# Recognition of a Helix and Strand Surface by a Nanobody

A surface that mixes oily and polar side chains poses a double problem: a partner must cover the hydrocarbon without depriving the polar groups of hydrogen bonds. The target here, a STAS/SEC14 domain-containing protein from Bacteroidota, presented such a surface, with isoleucines beside acidic residues on a helix and leucines beside histidines on a strand. Every structure and binding outcome described here was computed, not measured.

Target sequence: MTQALEHHLSLSFGEITVYNDYVYTIMNEGITVQPNFNDILLAVAEIYYSDREFVYITHRINSYSIDPIIYLETSKIKNLKGFIAVCPNKSLIESFRVEKLFFNKPFAVYQTLDEALKYKEKLLSGEH

Starting nanobody: EVQLVESGGGLVQAGGSLRLSCVASGITLSNKMLAWYRQPPGNERDWVATIAEDKTAYADSVKGRFTVSRDNAKNTLYLQMNSLEPEDTATYYCWDLTDDIWGQGTLVTVSS

Predicted complex (target, then binder):
């Protein structure tokens, strides 16, 4: 799957980059993800993914806070096939165990973006 | 000082139309991600519509009736509301998601 289309949004809480079949986010240092983030992601899905499936990939370069209950609403987004966190710090990967419980679709964590992109292809193909 | 100021709200009969404006000062709206939200009486703010570049998205409850648009020359975001229903009664807010700035809101009341 090629990265044929890119759109970049610089927002107050972080960066959102829109690729053909995934959305890629980096949250800013020290923010708390607010519940209205789901409205933003829903708008992105409607604007860029209305007729195709996509995967949400977040790259945890920075430290920030999120209430895991937000994932319940995120998992309801129609064309969203799964959530992938890229967490380079191996010692922090276990902390995602709680977050996974709140997301009602596939949720994976990898150390590298390359691994995340490979799993994205499996999700979009209907395979794991 | 950066401000977003909504106007155009008022009382309208069901089936009618209104056009809301959101005028920015201190920033330009071009290249921003902008949204309309509404807060019905006694309820939380609900998403209505979003515009980013030339692309738009709408909540299911307003699709086909509402149109969001932007006039960069006037530094203004618009919401055209047609076929209004009593359920559309709310205070309408504009939001610049890029800069995280909200307007003060404008009240729309739709009567039967």
């Amino acid at each position: 799957m090629t990265q044929a289309l890119e759109h970049h949004l610089s927002l107050s809480f972080g960066e959102i980059t829109v690729y053909n079949d995934y959305v890629y986010t980096i949250m800013n240092e020290g923010i708390t993800v607010q519940p209205n983030f789901n409205d933003i992601l829903l708008a992105v899905a409607e604007i860029y993914y209305s007729d195709r499936e996509f995967v949400y990939i977040t790259h945890r370069i920075n430290s920030y806070s999120i209430d895991p209950i937000i994932y319940l609403e995120t998992s309801k987004i129609k064309n969203l096939k799964g959530f992938i966190a890229v967490c380079p710090n191996k010692s922090l990967i276990e902390s995602f165990r709680v977050e996974k419980l709140f997301f009602n679709k596939p949720f994976a964590v990898y150390q590298t973006l390359d691994e995340a992109l490979k799993y994205k292809e499996k999700l979009l193909s209907g395979e794991h | 000082e950066v401000q977003l100021v909504e106007s155009g709200g008022g009382l309208v009969q069901a089936g009618g139309s209104l056009r809301l404006s959101c005028v920015a000062s201190g920033i330009t709206l071009s290249n921003k991600m902008l949204a309309w939200y509404r807060q019905p009486p006694g309820n939380e703010r609900d998403w209505v519509a979003t515009i980013a570049e030339d692309k738009t998205a709408y909540a299911d409850s307003v699709k086909g009736r509402f149109t969001v648009s932007r006039d960069n020359a006037k530094n203004t975001l618009y919401l055209q509301m047609n076929s209004l229903e009593p359920e559309d009664t709310a205070t309408y807010y504009c939001w610049d998601l890029t800069d995280d700035i909200w307007g003060q809101g404008t009240l729309v009341t739709v009567s039967s």

In the starting model, the binder's framework met the target helix, with Y37 hydrogen-bonded to target D39, W47 against target D39, L42 and A43, and K63 in a salt bridge with target E46. The binder's CDR2 loop gathered around target I47 and reached target H7. In CDR1, M33 touched target L9, while CDR3 lay against target S12, N36 and I40. Each mutant was made from the best binder so far, called the incumbent.

## Mutant 1

Changing S to D at position 30 and A to L at position 52 shifted predicted binding favorably. Position 30 made no steady contact in either form. Binder A52 had only grazed target I47 and Y48, whereas leucine settled against target L9 and Y48. Burial of more hydrocarbon was the likely benefit, although the changes were not tested apart. The gain came despite a lost hydrogen bond between binder E53 and target H7. Both changes were carried forward.

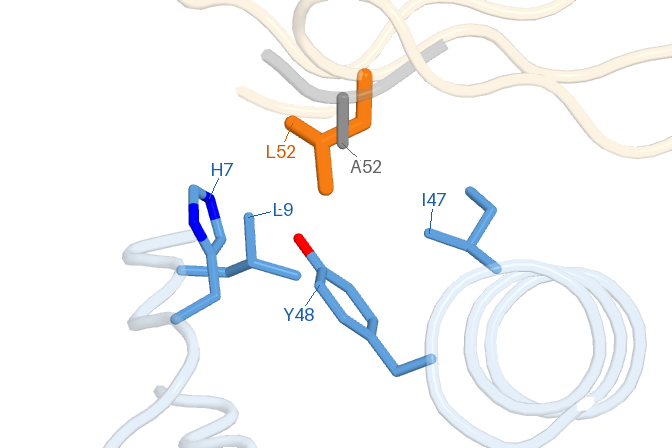
The change of A (gray) to L (orange) at position 52, with target H7, L9, I47 and Y48 in blue. These views use one predicted model apiece and draw its polar contacts as dashes; the text follows the consensus of the predictions, so the two can differ.

## Mutant 2

Changing E to S at position 53 and A to S at position 57 made the modelled binding far worse. Binder S53 scarcely reached target H7, on which glutamate had rested. Binder A57 had fitted against target A43, E46 and I47, but serine kept only E46, perhaps because a hydroxyl suited this largely nonpolar spot poorly. Binder Y37 also lost its hydrogen bond to target D39. The incumbent stood.

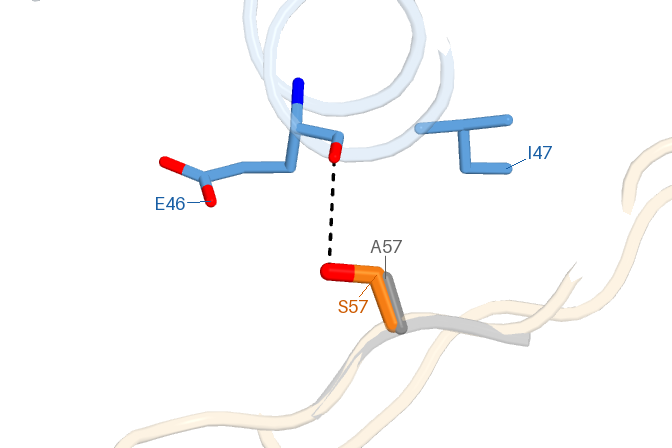
A to S at position 57 near target E46 and I47, with the old binder overlaid on the new pose.

## Mutant 3

After changes of K to E at position 55, W to Q at position 95 and D to L at position 100, the binder was predicted to hold far more loosely than the incumbent. Binder K55 had lain across target I47 and Y48. Glutamate retained only I47 and brought negative charge toward an already acidic helix. Binder Q95 largely gave up the tryptophan's contact with target N36, and position 100 moved from target S12 to F13. Any of these could have contributed, and none was kept.

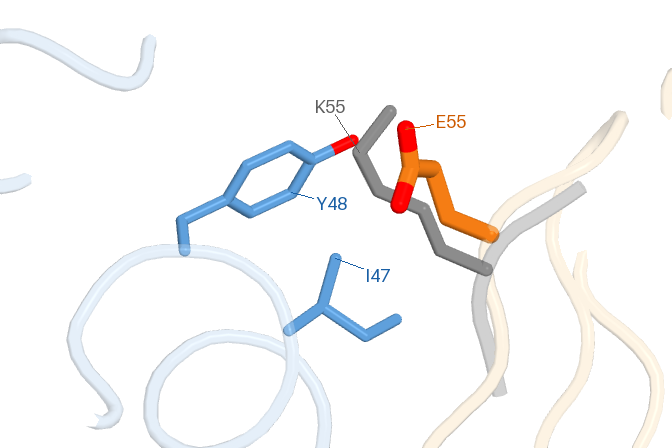
K to E at position 55, beside target I47 and Y48.

## Mutant 4

There was reason to expect that Y to T at position 58, with D to V at position 100, made binding much weaker. The backbone hydrogen bond from binder Y58 to target E46 disappeared, suggesting that a side chain can matter through its placement of the main chain. Binder V100 only brushed target S12 and N36, where aspartate had rested against S12. Both changes were dropped.

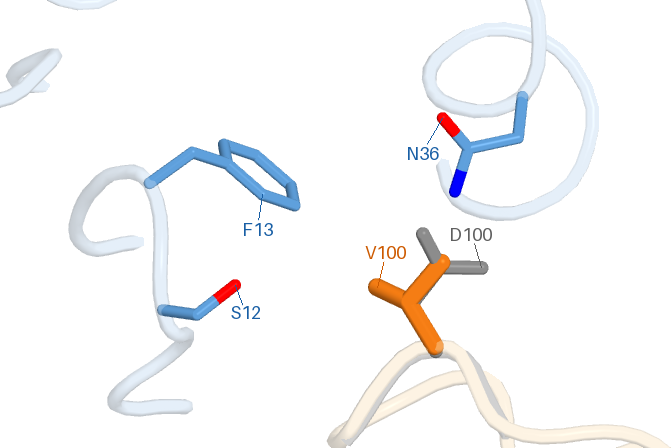
D to V at position 100 near target S12, F13 and N36, with the old binder overlaid on the new pose.

## Mutant 5

The mutant with M to I at position 33 and E to N at position 53 was predicted to bind worse. In the incumbent, binder M33 touched target I40, but the branched isoleucine met target L9 instead. Binder N53 nearly lost target H7. The pose shifted, and binder Y37 and W47 parted from target D39, so the cost may have been spread across the interface. The incumbent remained.

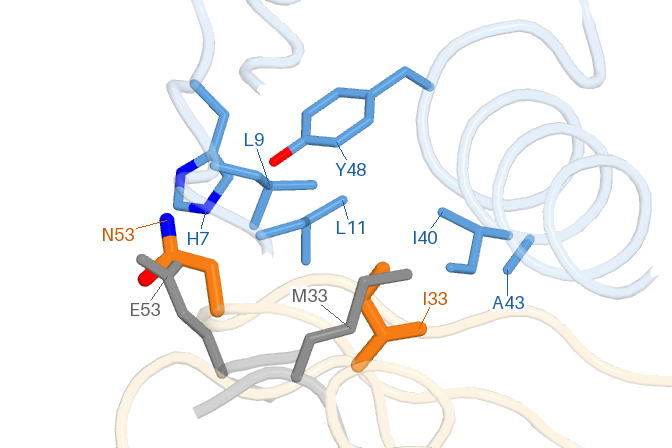
M to I at position 33 and E to N at position 53, among target H7, L9, L11, I40, A43 and Y48.

## Mutant 6

Placed in the incumbent, Y to V at position 58 and D to A at position 100 shifted predicted binding very unfavorably. Neither new residue contacted the target steadily, so the backbone hydrogen bond to target E46 and the contact with target S12 both vanished. The result echoed mutant 4 without separating the two positions, and the pair was discarded.

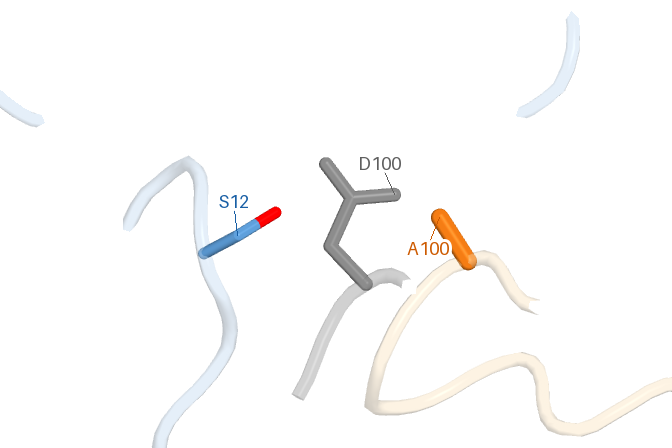
D to A at position 100, shown with target S12.

## Mutant 7

Changing E to Y at position 53 and D to G at position 100 made the computed binding worse. Binder Y53 stayed against target H7 and added a hydrogen bond to it. Binder G100, lacking a side chain, hardly met target S12, although binder T98 gained a main-chain hydrogen bond to that serine. The new bonds apparently did not repay the cost of the substitutions, and neither change was retained.

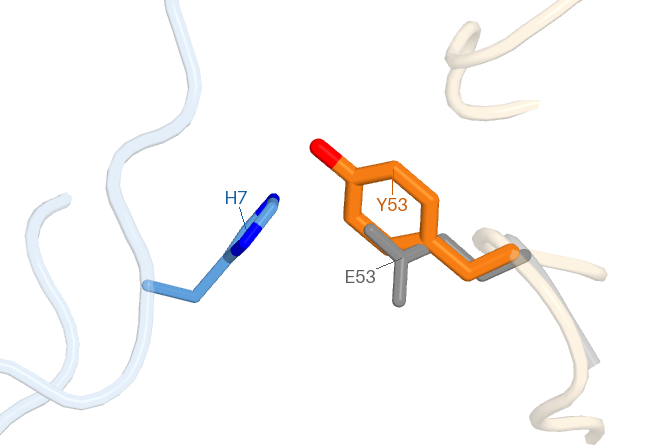
E to Y at position 53, beside target H7.

## Mutant 8

After L to F at position 52 and A to V at position 57, the binder's predicted hold was far looser than the incumbent's. Binder F52 reached target L9 and Y48, just as leucine had. Binder V57 kept target E46 and I47 but lost A43, and binder W47 lost target D39 and L42. Added bulk may have propped the binder away from the helix. The mutant was set aside.

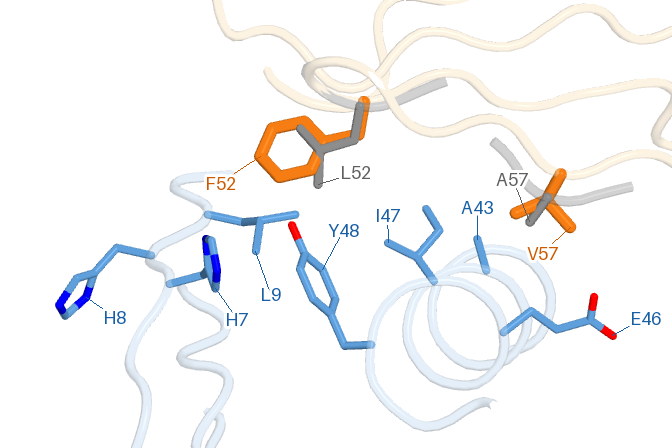
L to F at position 52 and A to V at position 57, with target H7, H8, L9, A43, E46, I47 and Y48.

## Mutant 9

With T to K at position 50 and E to F at position 53, much weaker binding was expected. Both side chains extended their contacts: binder K50 added target I47 to A43, and binder F53 added target L9 to H7. Yet the pose moved, and binder Y37 and W47 left target D39. A long, charged lysine was plausibly hard to accommodate against nonpolar helix residues. The incumbent stood.

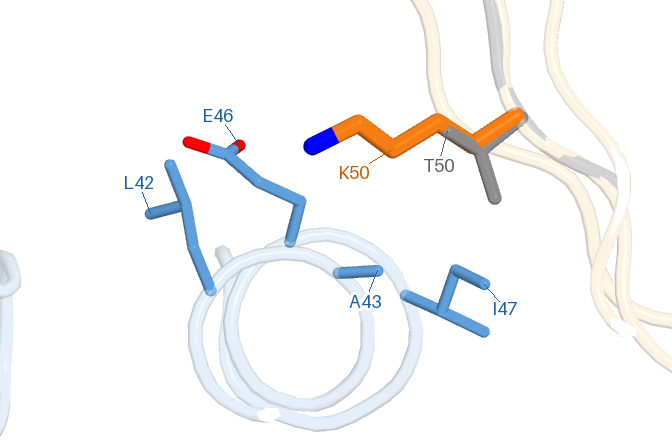
T to K at position 50 near target L42, A43, E46 and I47, with the old binder overlaid on the new pose.

## Mutant 10

The mutant with E to S at position 53 and T to I at position 98 bound worse in the prediction. Binder T98 had skimmed target S10, L11 and S12, and isoleucine made firmer nonpolar contact with L11. However, binder S53 again fell almost out of reach of target H7, and the pose shifted at the expense of framework contacts with target D39. Neither change survived.

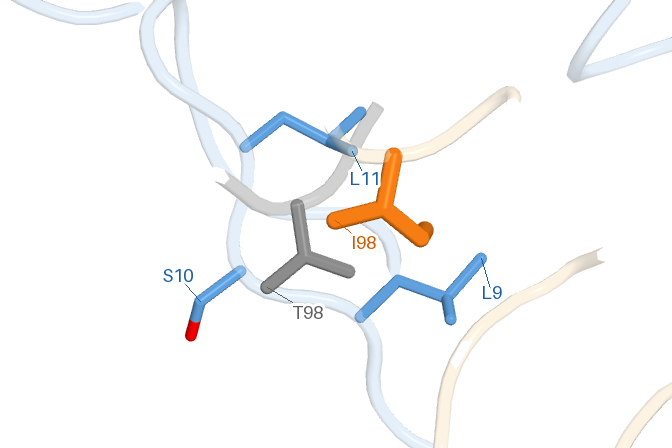
T to I at position 98, alongside target L9, S10 and L11.

## Mutant 11

Together, K to M at position 55, T to L at position 56 and D to G at position 100 shifted modelled binding sharply for the worse. Binder M55 preserved the contacts with target I47 and Y48, and position 56 stayed at the fringe of target I47. Binder G100 loosened contact with target S12, as in mutant 7. These small differences did not explain so large a decline, though removing the lysine's charge may have mattered. All were dropped.

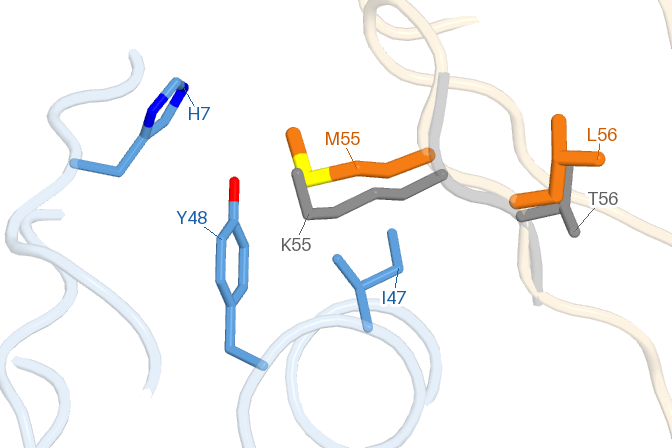
K to M at position 55 and T to L at position 56, with target H7, I47 and Y48.

## Mutant 12

Changing T to S at position 98 and D to Q at position 100 made predicted binding far worse. Binder position 98 remained marginal, while Q100 exchanged the aspartate's contact with target S12 for a hydrogen bond to target N36. Binder W47 lost target D39 and L42, and binder A57 lost target A43. Poorer seating on the helix probably outweighed the new bond, and the incumbent remained.

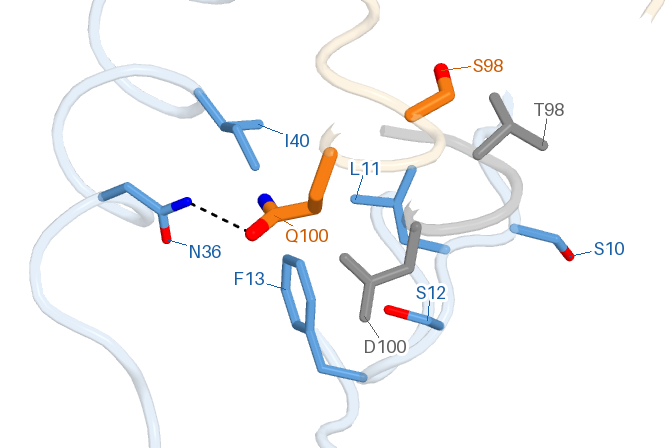
D to Q at position 100 and T to S at position 98, with target S10, L11, S12, F13, N36 and I40.

## Mutant 13

After M to Y at position 33, A to Y at position 57 and D to H at position 100, the binder was predicted to hold far more loosely. Binder M33 had met target I40, A57 had met target A43, E46 and I47, and D100 had met target S12. The mutant could not be placed reliably, so its contacts were unknown. Crowding by tyrosine in the space of an alanine was only a conjecture. The changes were discarded.

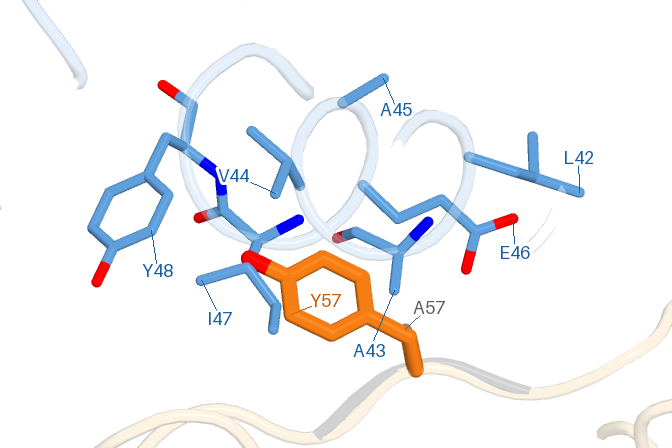
A to Y at position 57 beside target residues L42 through Y48, with the mutant overlaid on the earlier design's pose.

## Mutant 14

There was reason to expect weaker binding from T to V at position 56 and L to R at position 97. Binder position 56 still only grazed target I47. Binder R97 kept the leucine's contact with target I40 and added a hydrogen bond to target N36, while binder K55 lost target Y48. Holding a charge beside an isoleucine may have cost more than the bond returned. The incumbent stood.

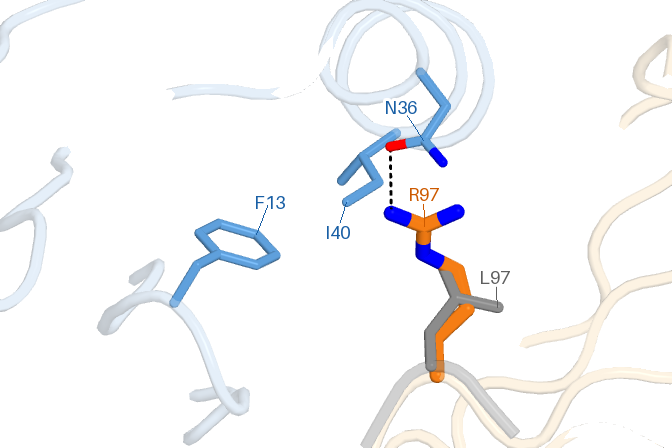
L to R at position 97, near target F13, N36 and I40.

## Mutant 15

The mutant with L to T at position 52, Y to V at position 58 and T to S at position 98 was computed to bind far worse. Binder T52 gave up the leucine's fit against target L9 and Y48 and merely brushed target I47 and Y48, as alanine had. Binder V58 again lacked the backbone hydrogen bond to target E46, and binder S98 stayed peripheral. Short reach at position 52 was one plausible cause. Nothing was carried forward.

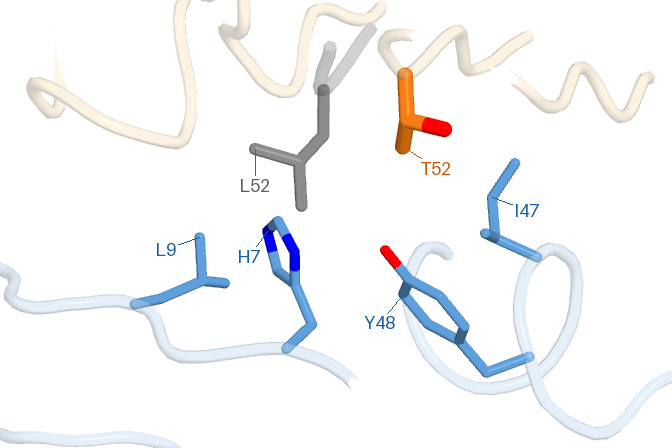
L to T at position 52, with target H7, L9, I47 and Y48.

## Mutant 16

Placed in the incumbent, L to R at position 52, L to I at position 97 and T to D at position 98 shifted predicted binding favorably. Where leucine had met target L9 and Y48, binder R52 lay along target H7 and I47 and hydrogen-bonded to H7 and Y48. Its hydrocarbon stem and polar tip appeared well matched to this mixed patch. Binder D98 also hydrogen-bonded to target H7, replacing the threonine's glancing contacts, and position 97 moved from target I40 to L9 and L11.

The pose shifted, bringing binder M33 onto target Y48 and binder W95 onto target I40. Binder Y37 lost target D39, so that hydrogen bond was evidently dispensable in this arrangement. The changes shared the credit and all entered the new incumbent.

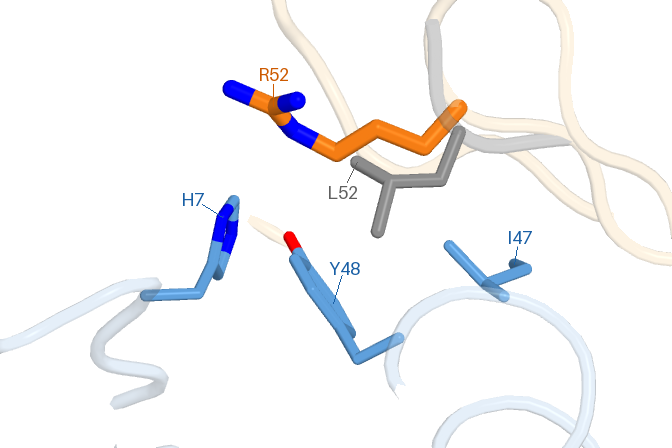
L to R at position 52 near target H7, I47 and Y48, with the old binder overlaid on the new pose.

## Mutant 17

Changing Y to P at position 58 and I to M at position 97 made the modelled binding better. Binder Y58 no longer had a steady target contact, which may explain why replacement was now tolerated, and proline made none either. Binder I97 had touched target L9 and L11, whereas the flexible methionine spanned strand and helix at target L9 and I40. Binder M33 gained target H7 and L9, and binder A57 gained target I47. Both changes were kept, their separate effects unresolved.

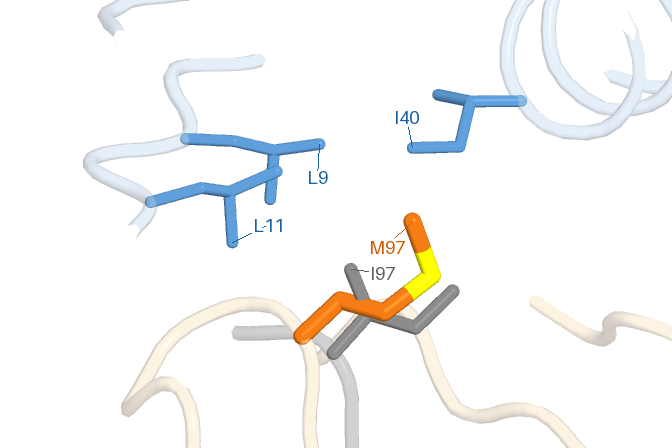
I to M at position 97, with target L9, L11 and I40.

## What the target favored

Mutant 17 was the best design overall, with a confidently modelled interface and far better predicted binding than the start. It carried D30, R52, P58, M97 and D98.

Final nanobody: EVQLVESGGGLVQAGGSLRLSCVASGITLDNKMLAWYRQPPGNERDWVATIREDKTAPADSVKGRFTVSRDNAKNTLYLQMNSLEPEDTATYYCWDMDDDIWGQGTLVTVSS

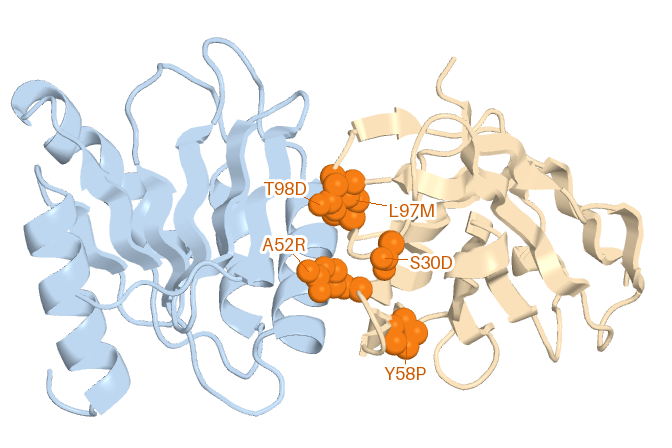
The final complex, with the target in pale blue, the binder in pale orange and side chains that differ from the start as orange spheres.

The predictions favored close, largely nonpolar coverage of the target helix. Binder W47 lay over target D39, L42 and A43, the small binder residues T50 and A57 fitted against target A43 and I47, and binder K55 rested on target I47. Between helix and strand, flexible methionines at binder positions 33 and 97, together with the aromatic W95, covered target L9, L11, I40, V44 and Y48.

At the polar margin, the predictions favored a long hydrogen-bond donor at binder position 52 and aspartate at position 98, both engaging target H7, with binder D100 bonded to the backbone of target S12. Binder D30 and P58 had no direct role in the modelled contacts.

Predicted binding fell in every mutant that enlarged binder A57, put lysine at position 50, or replaced binder M33, E53, K55, W95 or D100. It also fell with threonine or phenylalanine at position 52 and with arginine at position 97. Because these changes always came with others, they are cautions rather than isolated effects. More broadly, the predictions did not favor an added hydrogen bond for its own sake, but did favor designs that joined polar contacts to a close fit over both helix and strand.